Editing a nanobody against a bacterial four helix bundle protein, one trial at a time

The target is a four helix bundle protein from Bacteria, and its sequence is: MGNFKDLKAWQHARKLAILSKGAIACLPESERYALADQWRRAAYSVALNIAEGASRRGIKDFRKYLDIARSSLHEVEAILDLVAALDYFRPEDLAQIHAVRQECARTVYGLLRRLPDGPRQPGR

The starting binder is a nanobody, numbered like the target by simple position along the chain shown: QVQLVESGGGSVQAGGSLRLSCAASGNVSDLLAFGWFRQAPGKEREGVAALNRDDGSTYYADSVKGRFTVSLDNAKNTVYLQMNSLKPEDTALYYCAAGYFFAPRAWGKPRSYGYWGQGTQVTVSA

Here is the predicted structure of the unmutated complex.
Amino acid sequence: MGNFKDLKAWQHARKLAILSKGAIACLPESERYALADQWRRAAYSVALNIAEGASRRGIKDFRKYLDIARSSLHEVEAILDLVAALDYFRPEDLAQIHAVRQECARTVYGLLRRLPDGPRQPGR
Amino acid sequence: QVQLVESGGGSVQAGGSLRLSCAASGNVSDLLAFGWFRQAPGKEREGVAALNRDDGSTYYADSVKGRFTVSLDNAKNTVYLQMNSLKPEDTALYYCAAGYFFAPRAWGKPRSYGYWGQGTQVTVSA
């Protein structure tokens, strides 16, 4: 019960999901089933995949789910850029979400580095 | 869910003071934004004060700066609005608001908050 909750990566991902929920509520109604939906799915995917990977027995499974979480973190980064570019938010409004996303990405990378396969190589 | 319950409203003479309280309960540990709003009859709801729990920063409408102070007691999950030097134009229904996200440049916009109390009446006599 508590082992994935002890991971800093999960703690940051949980915070990212909560902050994202609050920010998504500020999007215009026209985005409800578009960008808001994509943002919600990406942010939840980070936390849920870290938790899923941590519950598995094998190192390959853990790596697989951490890679999905990392991909979802890149999607959140792109969404944050889009909502600023679309003038839904000013840059200072997004600073905390950016910081939490960056800490989550750092800790996910730290977990991936500890796994036997080491750093990723181009074309692998 | 988050529940917000205001108290401390009432009637007071101009120049007097009141302290509003807003007790937050439920899933409160992740709340970041706390705000006070007011609405006089026939007017739009306006932001009065806000507090960012993450860094403790506070924001005020120009009409209340220097007279009102917002504060948070983290142990009690209770937000306060200390209202000094009250004026008849401060007469309004006062609402507590809270949310998971704090937007500094939109602190006074009702849309920035996901949870609301039912309001407490403040009446200031000339």
């Amino acid at each position: 019960m508590g082992n994935f909750k002890d991971l800093k990566a999960w703690q940051h991902a949980r915070k990212l999901a909560i902050l994202s929920k609050g920010a998504i509520a500020c999007l215009p109604e026209s985005e409800r089933y578009a960008l808001a939906d994509q943002w919600r799915r990406a942010a939840y995917s980070v936390a849920l995949n870290i938790a899923e990977g941590a519950s598995r027995r094998g190192i390959k499974d853990f790596r697989k789910y951490l890679d999905i979480a990392r991909s979802s973190l890149h999607e959140v980064e792109a969404i944050l850029d889009l909502v600023a570019a679309l003038d839904y938010f000013r840059p200072e409004d997004l600073a905390q979400i950016h910081a939490v996303r960056q800490e989550c990405a750092r800790t996910v990378y730290g977990l991936l580095r500890r796994l036997p396969d080491g750093p990723r190589q181009p074309g692998r | 869910q988050v529940q917000l319950v205001e108290s401390g409203g009432g009637s007071v003479q101009a120049g007097g003071s009141l302290r509003l309280s807003c007790a937050a309960s439920g899933n409160v540990s992740d709340l970041l934004a706390f705000g006070w709003f007011r609405q006089a009859p026939g007017k739009e709801r306006e932001g009065v004060a806000a507090l960012n729990r993450d860094d403790g920063s506070t924001y005020y409408a120009d009409s209340v700066k220097g007279r009102f102070t917002v504060s948070l007691d983290n142990a009690k999950n209770t937000v306060y609005l200390q209202m000094n030097s009250l004026k008849p134009e401060d007469t309004a229904l006062y609402y507590c608001a809270a949310g998971y996200f704090f937007a500094p440049r939109a602190w006074g916009k009702p849309r920035s908050y996901g949870y609301w109390g039912q309001g407490t009446q403040v009446t200031v006599s000339a």

Every structure and every binding outcome described here is computed, and none has been measured.

Quick pass on Phe101Leu + Arg111Tyr, two edits in the binder's CDR3 loop: the pair is predicted to hurt binding, so the starting design remains the current lead. In that lead, Phe101 packs on the target's Gly22, Ala23, Phe89 and Ile97, while the side chain of Arg111 hydrogen-bonds to the backbone of Ala25, Cys26 and Leu27. Neither new side chain can be placed reliably. Leucine is smaller than phenylalanine and not aromatic, and tyrosine lacks arginine's charge, so either swap may contribute; this mutant can't separate them.

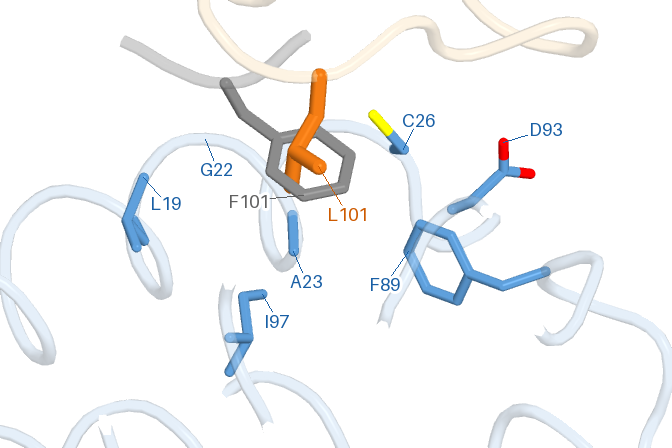
Close-up of Phe101Leu, with the old side chain in gray, the new one in orange and target residues including Gly22, Ala23, Phe89 and Ile97 in blue. Here and below, any dashes link polar atoms that lie close in one sampled model; the text follows the consensus of the predictions, so the two can differ.

The next mutant, Asp55Ser + Ala103Pro, pairs an edit in CDR2 with one in CDR3. It behaves as an improved binder in the predictions and becomes the current lead. Position 55 has no steady contact with the target before or after. Ala103 only grazes the target's Asp93, whereas Pro103 packs against it. Elsewhere, the binder's Asp54 gains a salt bridge with Lys15, and Arg105 now packs on Asp93. Proline's larger side chain probably helps fill the space near Asp93, but the two edits arrive together and the credit stays shared.

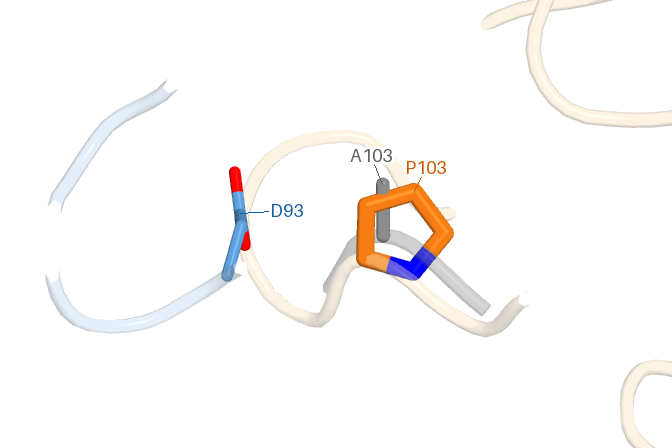
Close-up of Ala103Pro beside the target's Asp93.

For Pro104Asn, a single edit in CDR3, the predicted outcome is a large loss of affinity, and the current lead stays. Pro104 packs on the target's Asp93, and the modelled asparagine has no trustworthy position. A likely reason is that a nonpolar packing surface gives way to a polar side chain.

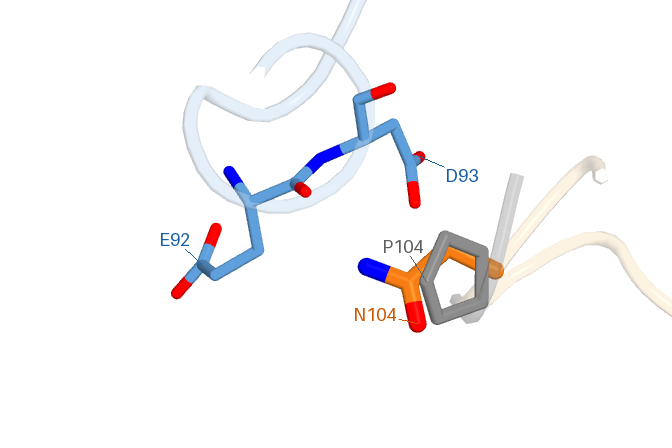
Close-up of Pro104Asn, laid onto the earlier design's pose, near the target's Glu92 and Asp93.

Binding to the target is examined next for Leu32Asn, in CDR1, and the predicted result is a loss relative to the current lead, which is kept. Leu32 makes only slight contact with the target's Leu19 and Gln96, and the asparagine can't be placed with confidence. So light a contact doesn't really explain the drop.

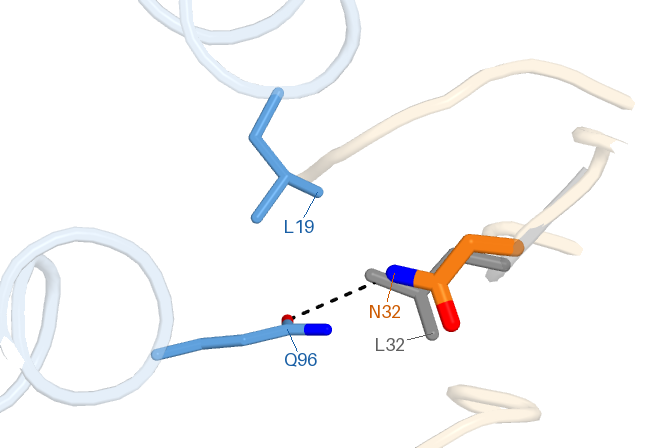
Close-up of Leu32Asn near the target's Leu19 and Gln96.

A note on Phe101Gly, in CDR3: predicted binding goes down, and by a lot. The current lead is unchanged. Phe101 now packs on the target's Gly22, Ala23, Cys26, Phe89 and Ile97. Glycine has no side chain to cover any of them, which plausibly accounts for the loss. Here the edit stands alone, so the effect belongs to position 101.

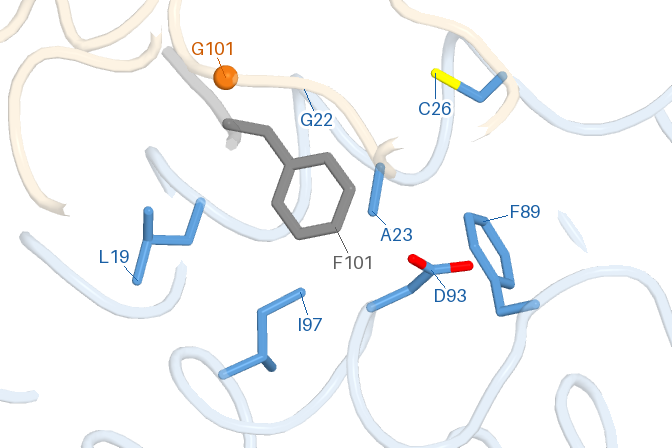
Close-up of Phe101Gly, with target residues including Gly22, Ala23, Cys26, Phe89 and Ile97.

Quick pass on Leu32Asn + Ser112Ala, which joins the earlier CDR1 edit to one in CDR3: the pair is predicted to help binding greatly, and this mutant is the new current lead. Asn32 still only brushes the target's Leu19 and Gln96, and Ala112 makes a slight contact with Cys26 where Ser112 had nothing steady. The larger changes are elsewhere. The binder's Asn52 gains a hydrogen bond to Gln96, and Phe101 now packs on Leu19 and Gln96 while giving up Phe89. Arg105 loses a salt bridge with Glu92. Leu32Asn alone was predicted to be worse, so the gain depends on Ser112Ala or on the combination, and the contacts don't say which.

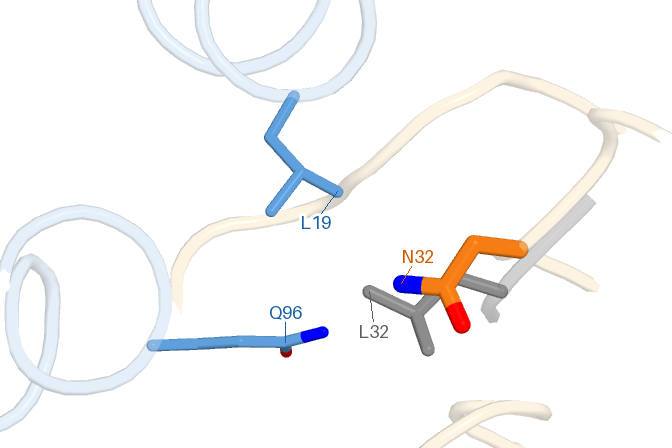
Close-up of Leu32Asn in the paired mutant, near the target's Leu19 and Gln96.

The mutant Asp30Thr + Phe101Arg, with edits in CDR1 and CDR3, behaves as a badly compromised binder in the predictions, and the current lead stays. Asp30 forms a salt bridge with the target's Arg14 and packs on Ile18; Phe101 packs on Leu19, Gly22, Ala23, Gln96 and Ile97. Neither replacement has a dependable position. Threonine can't supply the negative charge, and arginine puts a positive charge where an aromatic ring was packing, so both may be at fault.

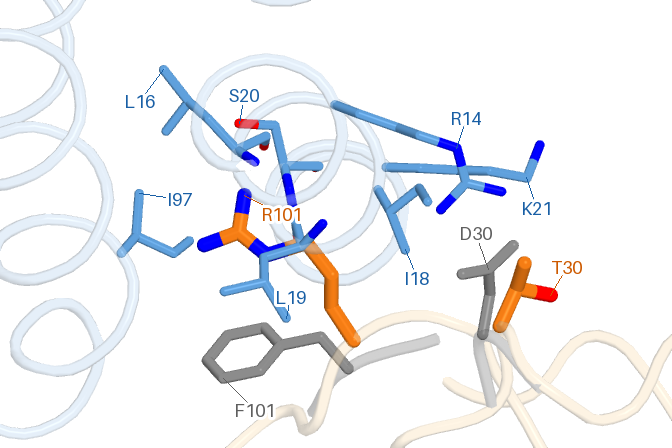
Close-up of Phe101Arg and Asp30Thr, laid onto the earlier design's pose, with target residues including Arg14, Ile18, Leu19 and Ile97.

For Arg111Phe + Ala112Tyr, neighbors in CDR3, the predicted outcome is a large loss of affinity. The current lead stands. The side chain of Arg111 hydrogen-bonds to the backbone of the target's Ala25 and Leu27, and Ala112 lightly touches Cys26. The model settles on no clear position for either new residue. Phenylalanine's side chain can't form those hydrogen bonds, and tyrosine is far bulkier than alanine; the shares of blame remain unknown.

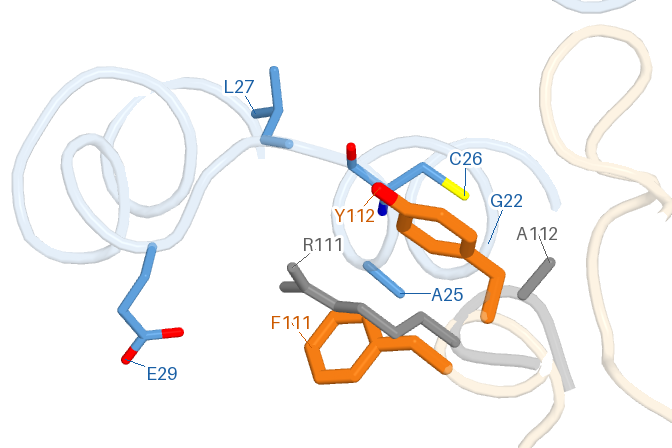
Close-up of Arg111Phe and Ala112Tyr, laid onto the earlier design's pose, with target residues including Ala25, Cys26 and Leu27.

Binding is examined next for Asp30Glu + Arg111Lys, which keeps the charge at both positions, and the predicted result is a large loss relative to the current lead, which is retained. Glu30 preserves the salt bridge with the target's Arg14 and the packing on Ile18. Lys111, however, only skims Ala25 and Leu27, without arginine's hydrogen bonds, and the binder's Pro104 stops packing on Glu92. The contacts point toward position 111 as the weaker swap, though the pairing leaves that unproven.

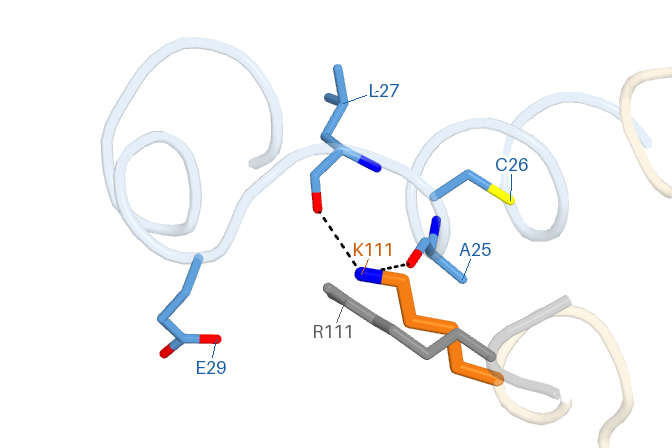
Close-up of Arg111Lys, with target residues including Ala25, Cys26 and Leu27.

A note on Asn52Lys + Tyr100Ser, in CDR2 and CDR3: predicted binding falls sharply, and the current lead holds. Asn52 hydrogen-bonds to the target's Gln96, and Tyr100 packs on Ile18 and Lys21. Neither new side chain is placed convincingly. Serine is small and polar, so it probably offers little to pack on Ile18, but the lysine may matter just as much.

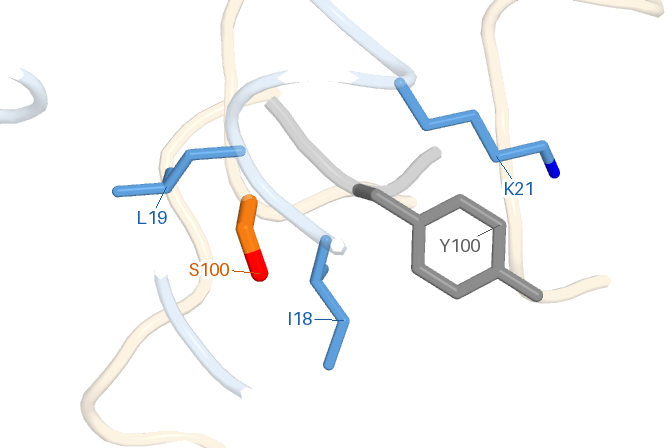
Close-up of Tyr100Ser near the target's Ile18, Leu19 and Lys21.

Quick pass on Asp30Val + Phe101Lys, in CDR1 and CDR3: the pair is predicted to hurt binding severely, so the current lead is kept. Asp30 still pairs with the target's Arg14, and Phe101 still packs on Leu19, Gly22, Ala23, Gln96 and Ile97. Neither replacement gets a reliable position. Valine has no charge to offer Arg14, and lysine replaces the aromatic ring with a charged chain, which likely suits this largely nonpolar patch poorly.

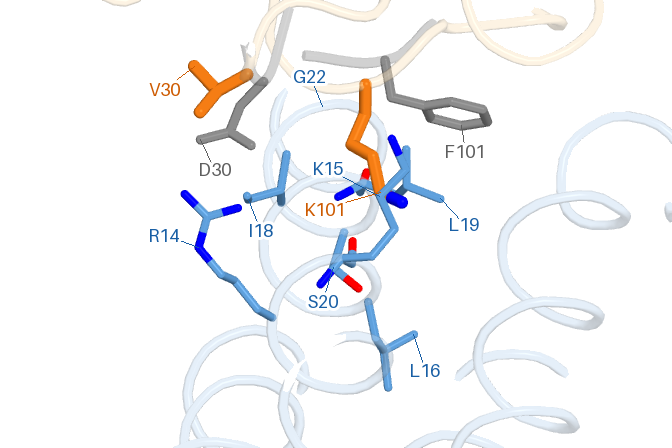
Close-up of Phe101Lys and Asp30Val, laid onto the earlier design's pose, with target residues including Arg14, Ile18, Leu19 and Gly22.

The mutant Pro104Ser + Arg105Pro, both in CDR3, behaves as a heavily compromised binder in the predictions, leaving the current lead in place. Pro104 packs on the target's Glu92 and Asp93. Arg105 packs on Arg90 and Asp93, forms a salt bridge with Asp93, and hydrogen-bonds to it through its own backbone. Both new residues lack a dependable placement. Proline carries no charge to pair with Asp93, a probable part of the loss, but serine's share can't be separated.

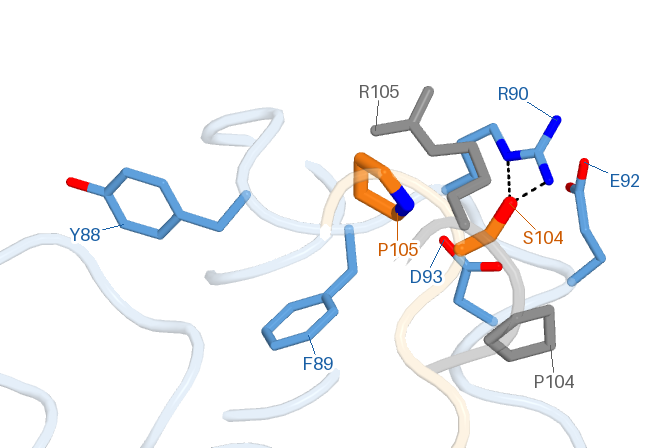
Close-up of Arg105Pro and Pro104Ser, with target residues including Arg90, Glu92 and Asp93.

For Tyr100Pro, a single CDR3 edit, the predicted outcome is a gain of affinity, and this mutant becomes the current lead. Pro100 packs on the same target residues as the tyrosine did, Ile18 and Lys21. The one listed addition is a hydrogen bond from the binder's Asn32 to Lys15. Proline keeps a nonpolar surface against Ile18, which may be why the swap is tolerated; the new hydrogen bond may account for some of the gain.

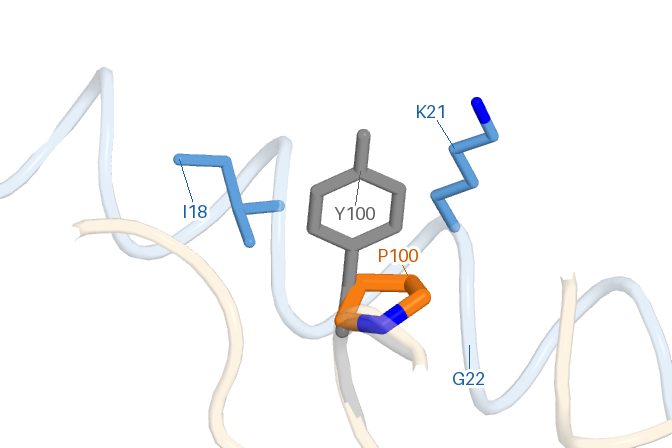
Close-up of Tyr100Pro near the target's Ile18, Lys21 and Gly22.

Binding is examined next for Pro110Thr + Arg111Lys, adjacent in CDR3, and the predicted result is a large loss relative to the current lead, which stays. Pro110 has no steady contact with the target, and in this lead Arg111 makes only light contact with Ala25, Cys26 and Leu27. Neither new side chain is positioned with confidence. Such modest contacts don't explain so large a drop.

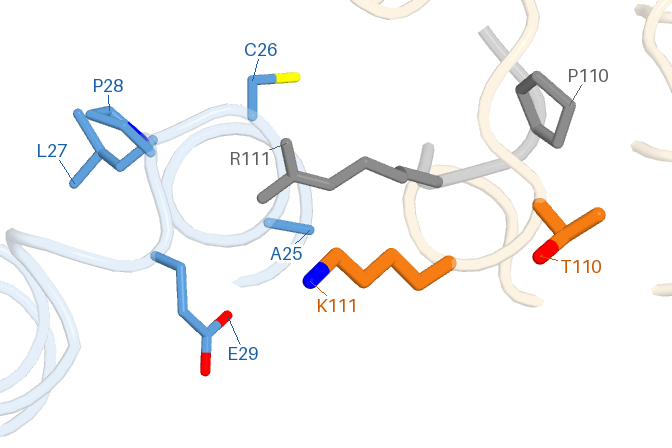
Close-up of Arg111Lys and Pro110Thr, with target residues including Ala25, Cys26 and Leu27.

A note on Asp54Asn, in CDR2: predicted binding goes down steeply, and the current lead remains. Asp54 forms a salt bridge with the target's Lys15 and a hydrogen bond to Gln96. Asparagine is nearly the same size but uncharged, and it has no reliable placement. Losing the negative charge opposite Lys15 is the likely reason.

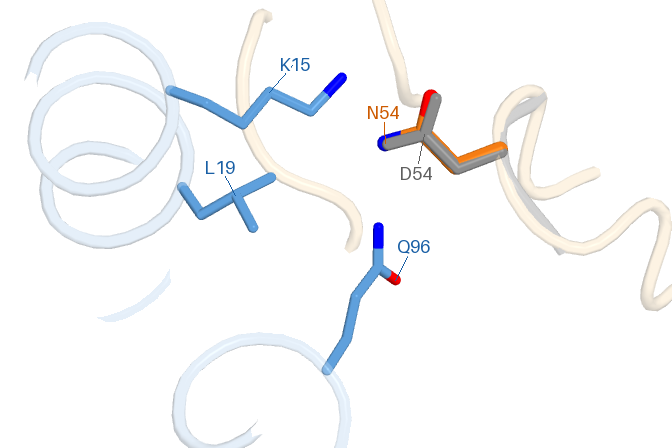
Close-up of Asp54Asn, laid onto the earlier design's pose, near the target's Lys15, Leu19 and Gln96.

Quick pass on Ala106Leu + Arg111Lys, again within CDR3: the pair is predicted to hurt binding badly, and the current lead carries on. Leu106 packs on the target's Cys26 just as Ala106 did, Lys111 packs there too, and Phe101 gains packing on Phe89 and Asp93. But the binder's Asn32 and Asp54 lose their polar contacts with Lys15, and Asn52 loses its hydrogen bond to Gln96. The added packing probably doesn't repay those losses, whichever edit causes them.

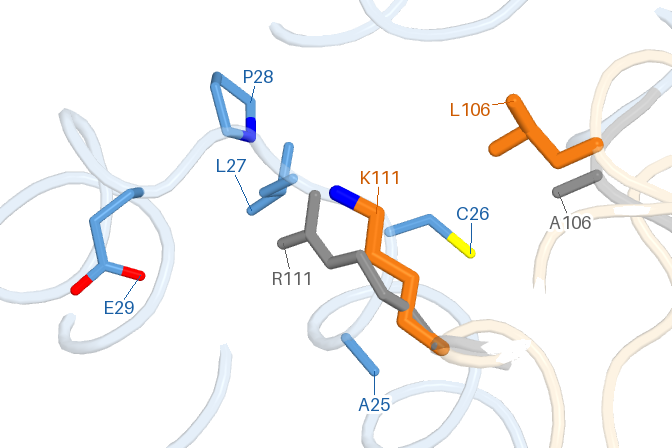
Close-up of Arg111Lys and Ala106Leu, with target residues including Ala25, Cys26 and Leu27.

The mutant Arg105Tyr, in CDR3, behaves as a severely compromised binder in the predictions, so the current lead stays. Arg105 sits near the target's Arg90, a like charge, but also packs on Arg90 and Asp93 and makes a backbone hydrogen bond to Asp93. The tyrosine has no trustworthy position. It removes the clash of like charges, yet it also removes the positive charge beside acidic Asp93, and that probably costs more.

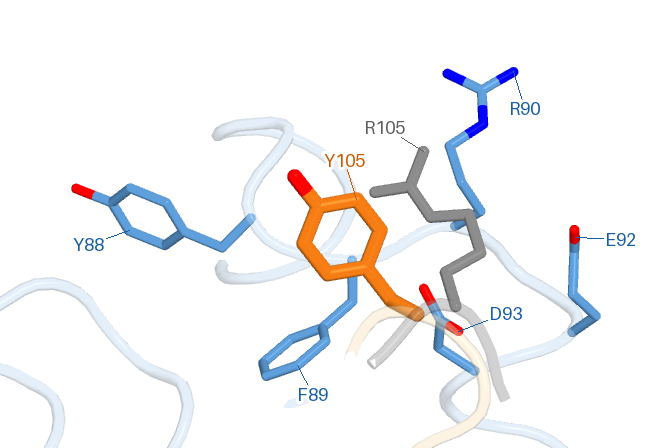
Close-up of Arg105Tyr, laid onto the earlier design's pose, with target residues including Phe89, Arg90 and Asp93.

For Ser57Arg, in CDR2, the predicted outcome is no real change in affinity, and the current lead is kept. Neither serine nor arginine has a steady contact with the target, which fits the flat result.

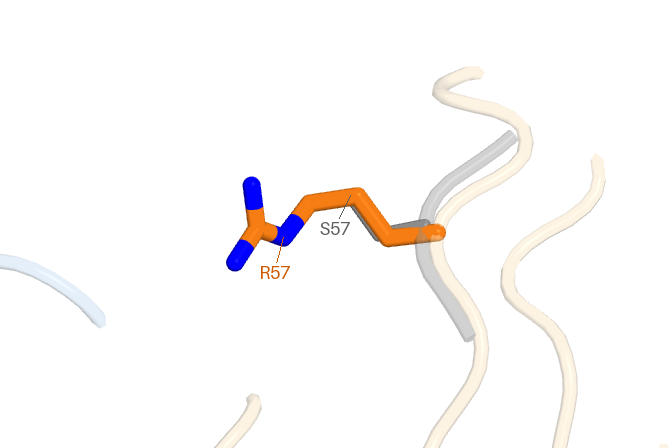
Close-up of Ser57Arg, with no target residue close enough to be drawn.

The overall best is therefore the Tyr100Pro mutant, which also carries Leu32Asn, Asp55Ser, Ala103Pro and Ser112Ala. It is predicted to bind far better than the starting design: QVQLVESGGGSVQAGGSLRLSCAASGNVSDLNAFGWFRQAPGKEREGVAALNRDSGSTYYADSVKGRFTVSLDNAKNTVYLQMNSLKPEDTALYYCAAGPFFPPRAWGKPRAYGYWGQGTQVTVSA

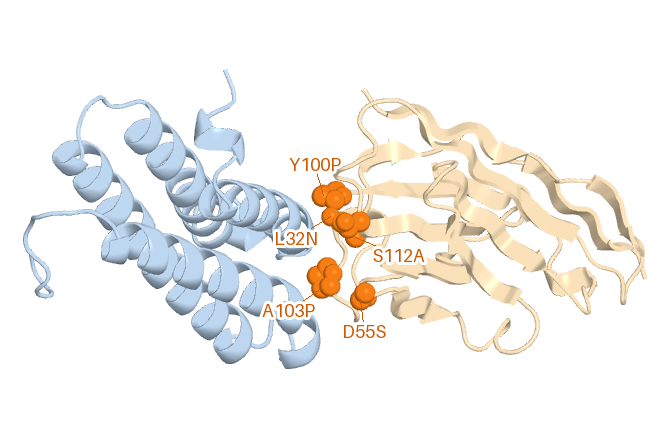
The whole final complex, with the target in pale blue, the binder in pale orange, and the side chains that differ from the start shown as orange spheres.

What does this target want from a binder? The predictions favor an aromatic side chain at position 101, packed among Leu19, Gly22, Ala23, Gln96 and Ile97. Glycine alone fails there, and leucine, arginine and lysine fail in company. Around it, they favor compact nonpolar residues: proline at 104, against Glu92 and Asp93, and proline at 100, against Ile18 and Lys21. Proline at 103 also looks favorable, though it was only tested alongside Asp55Ser.

Charge matters at the edges. Aspartate at 54 suits Lys15, and losing its charge alone is costly. Arginine at 105 suits Asp93 despite nearby Arg90. Aspartate at 30 pairs with Arg14, and asparagine at 52 reaches Gln96, but their replacements were always tested with partners, so their individual worth is less certain. The same doubt covers arginine at 111: tyrosine, phenylalanine and lysine all accompany losses there, never alone.

The predictions advise against polar residues at 104, uncharged ones at 54 or 105, and anything that shrinks or charges position 101. Asparagine at 32 needs care, since it loses alone and gains only alongside Ser112Ala. Position 57, away from the interface, appears free to vary, at least from serine to arginine.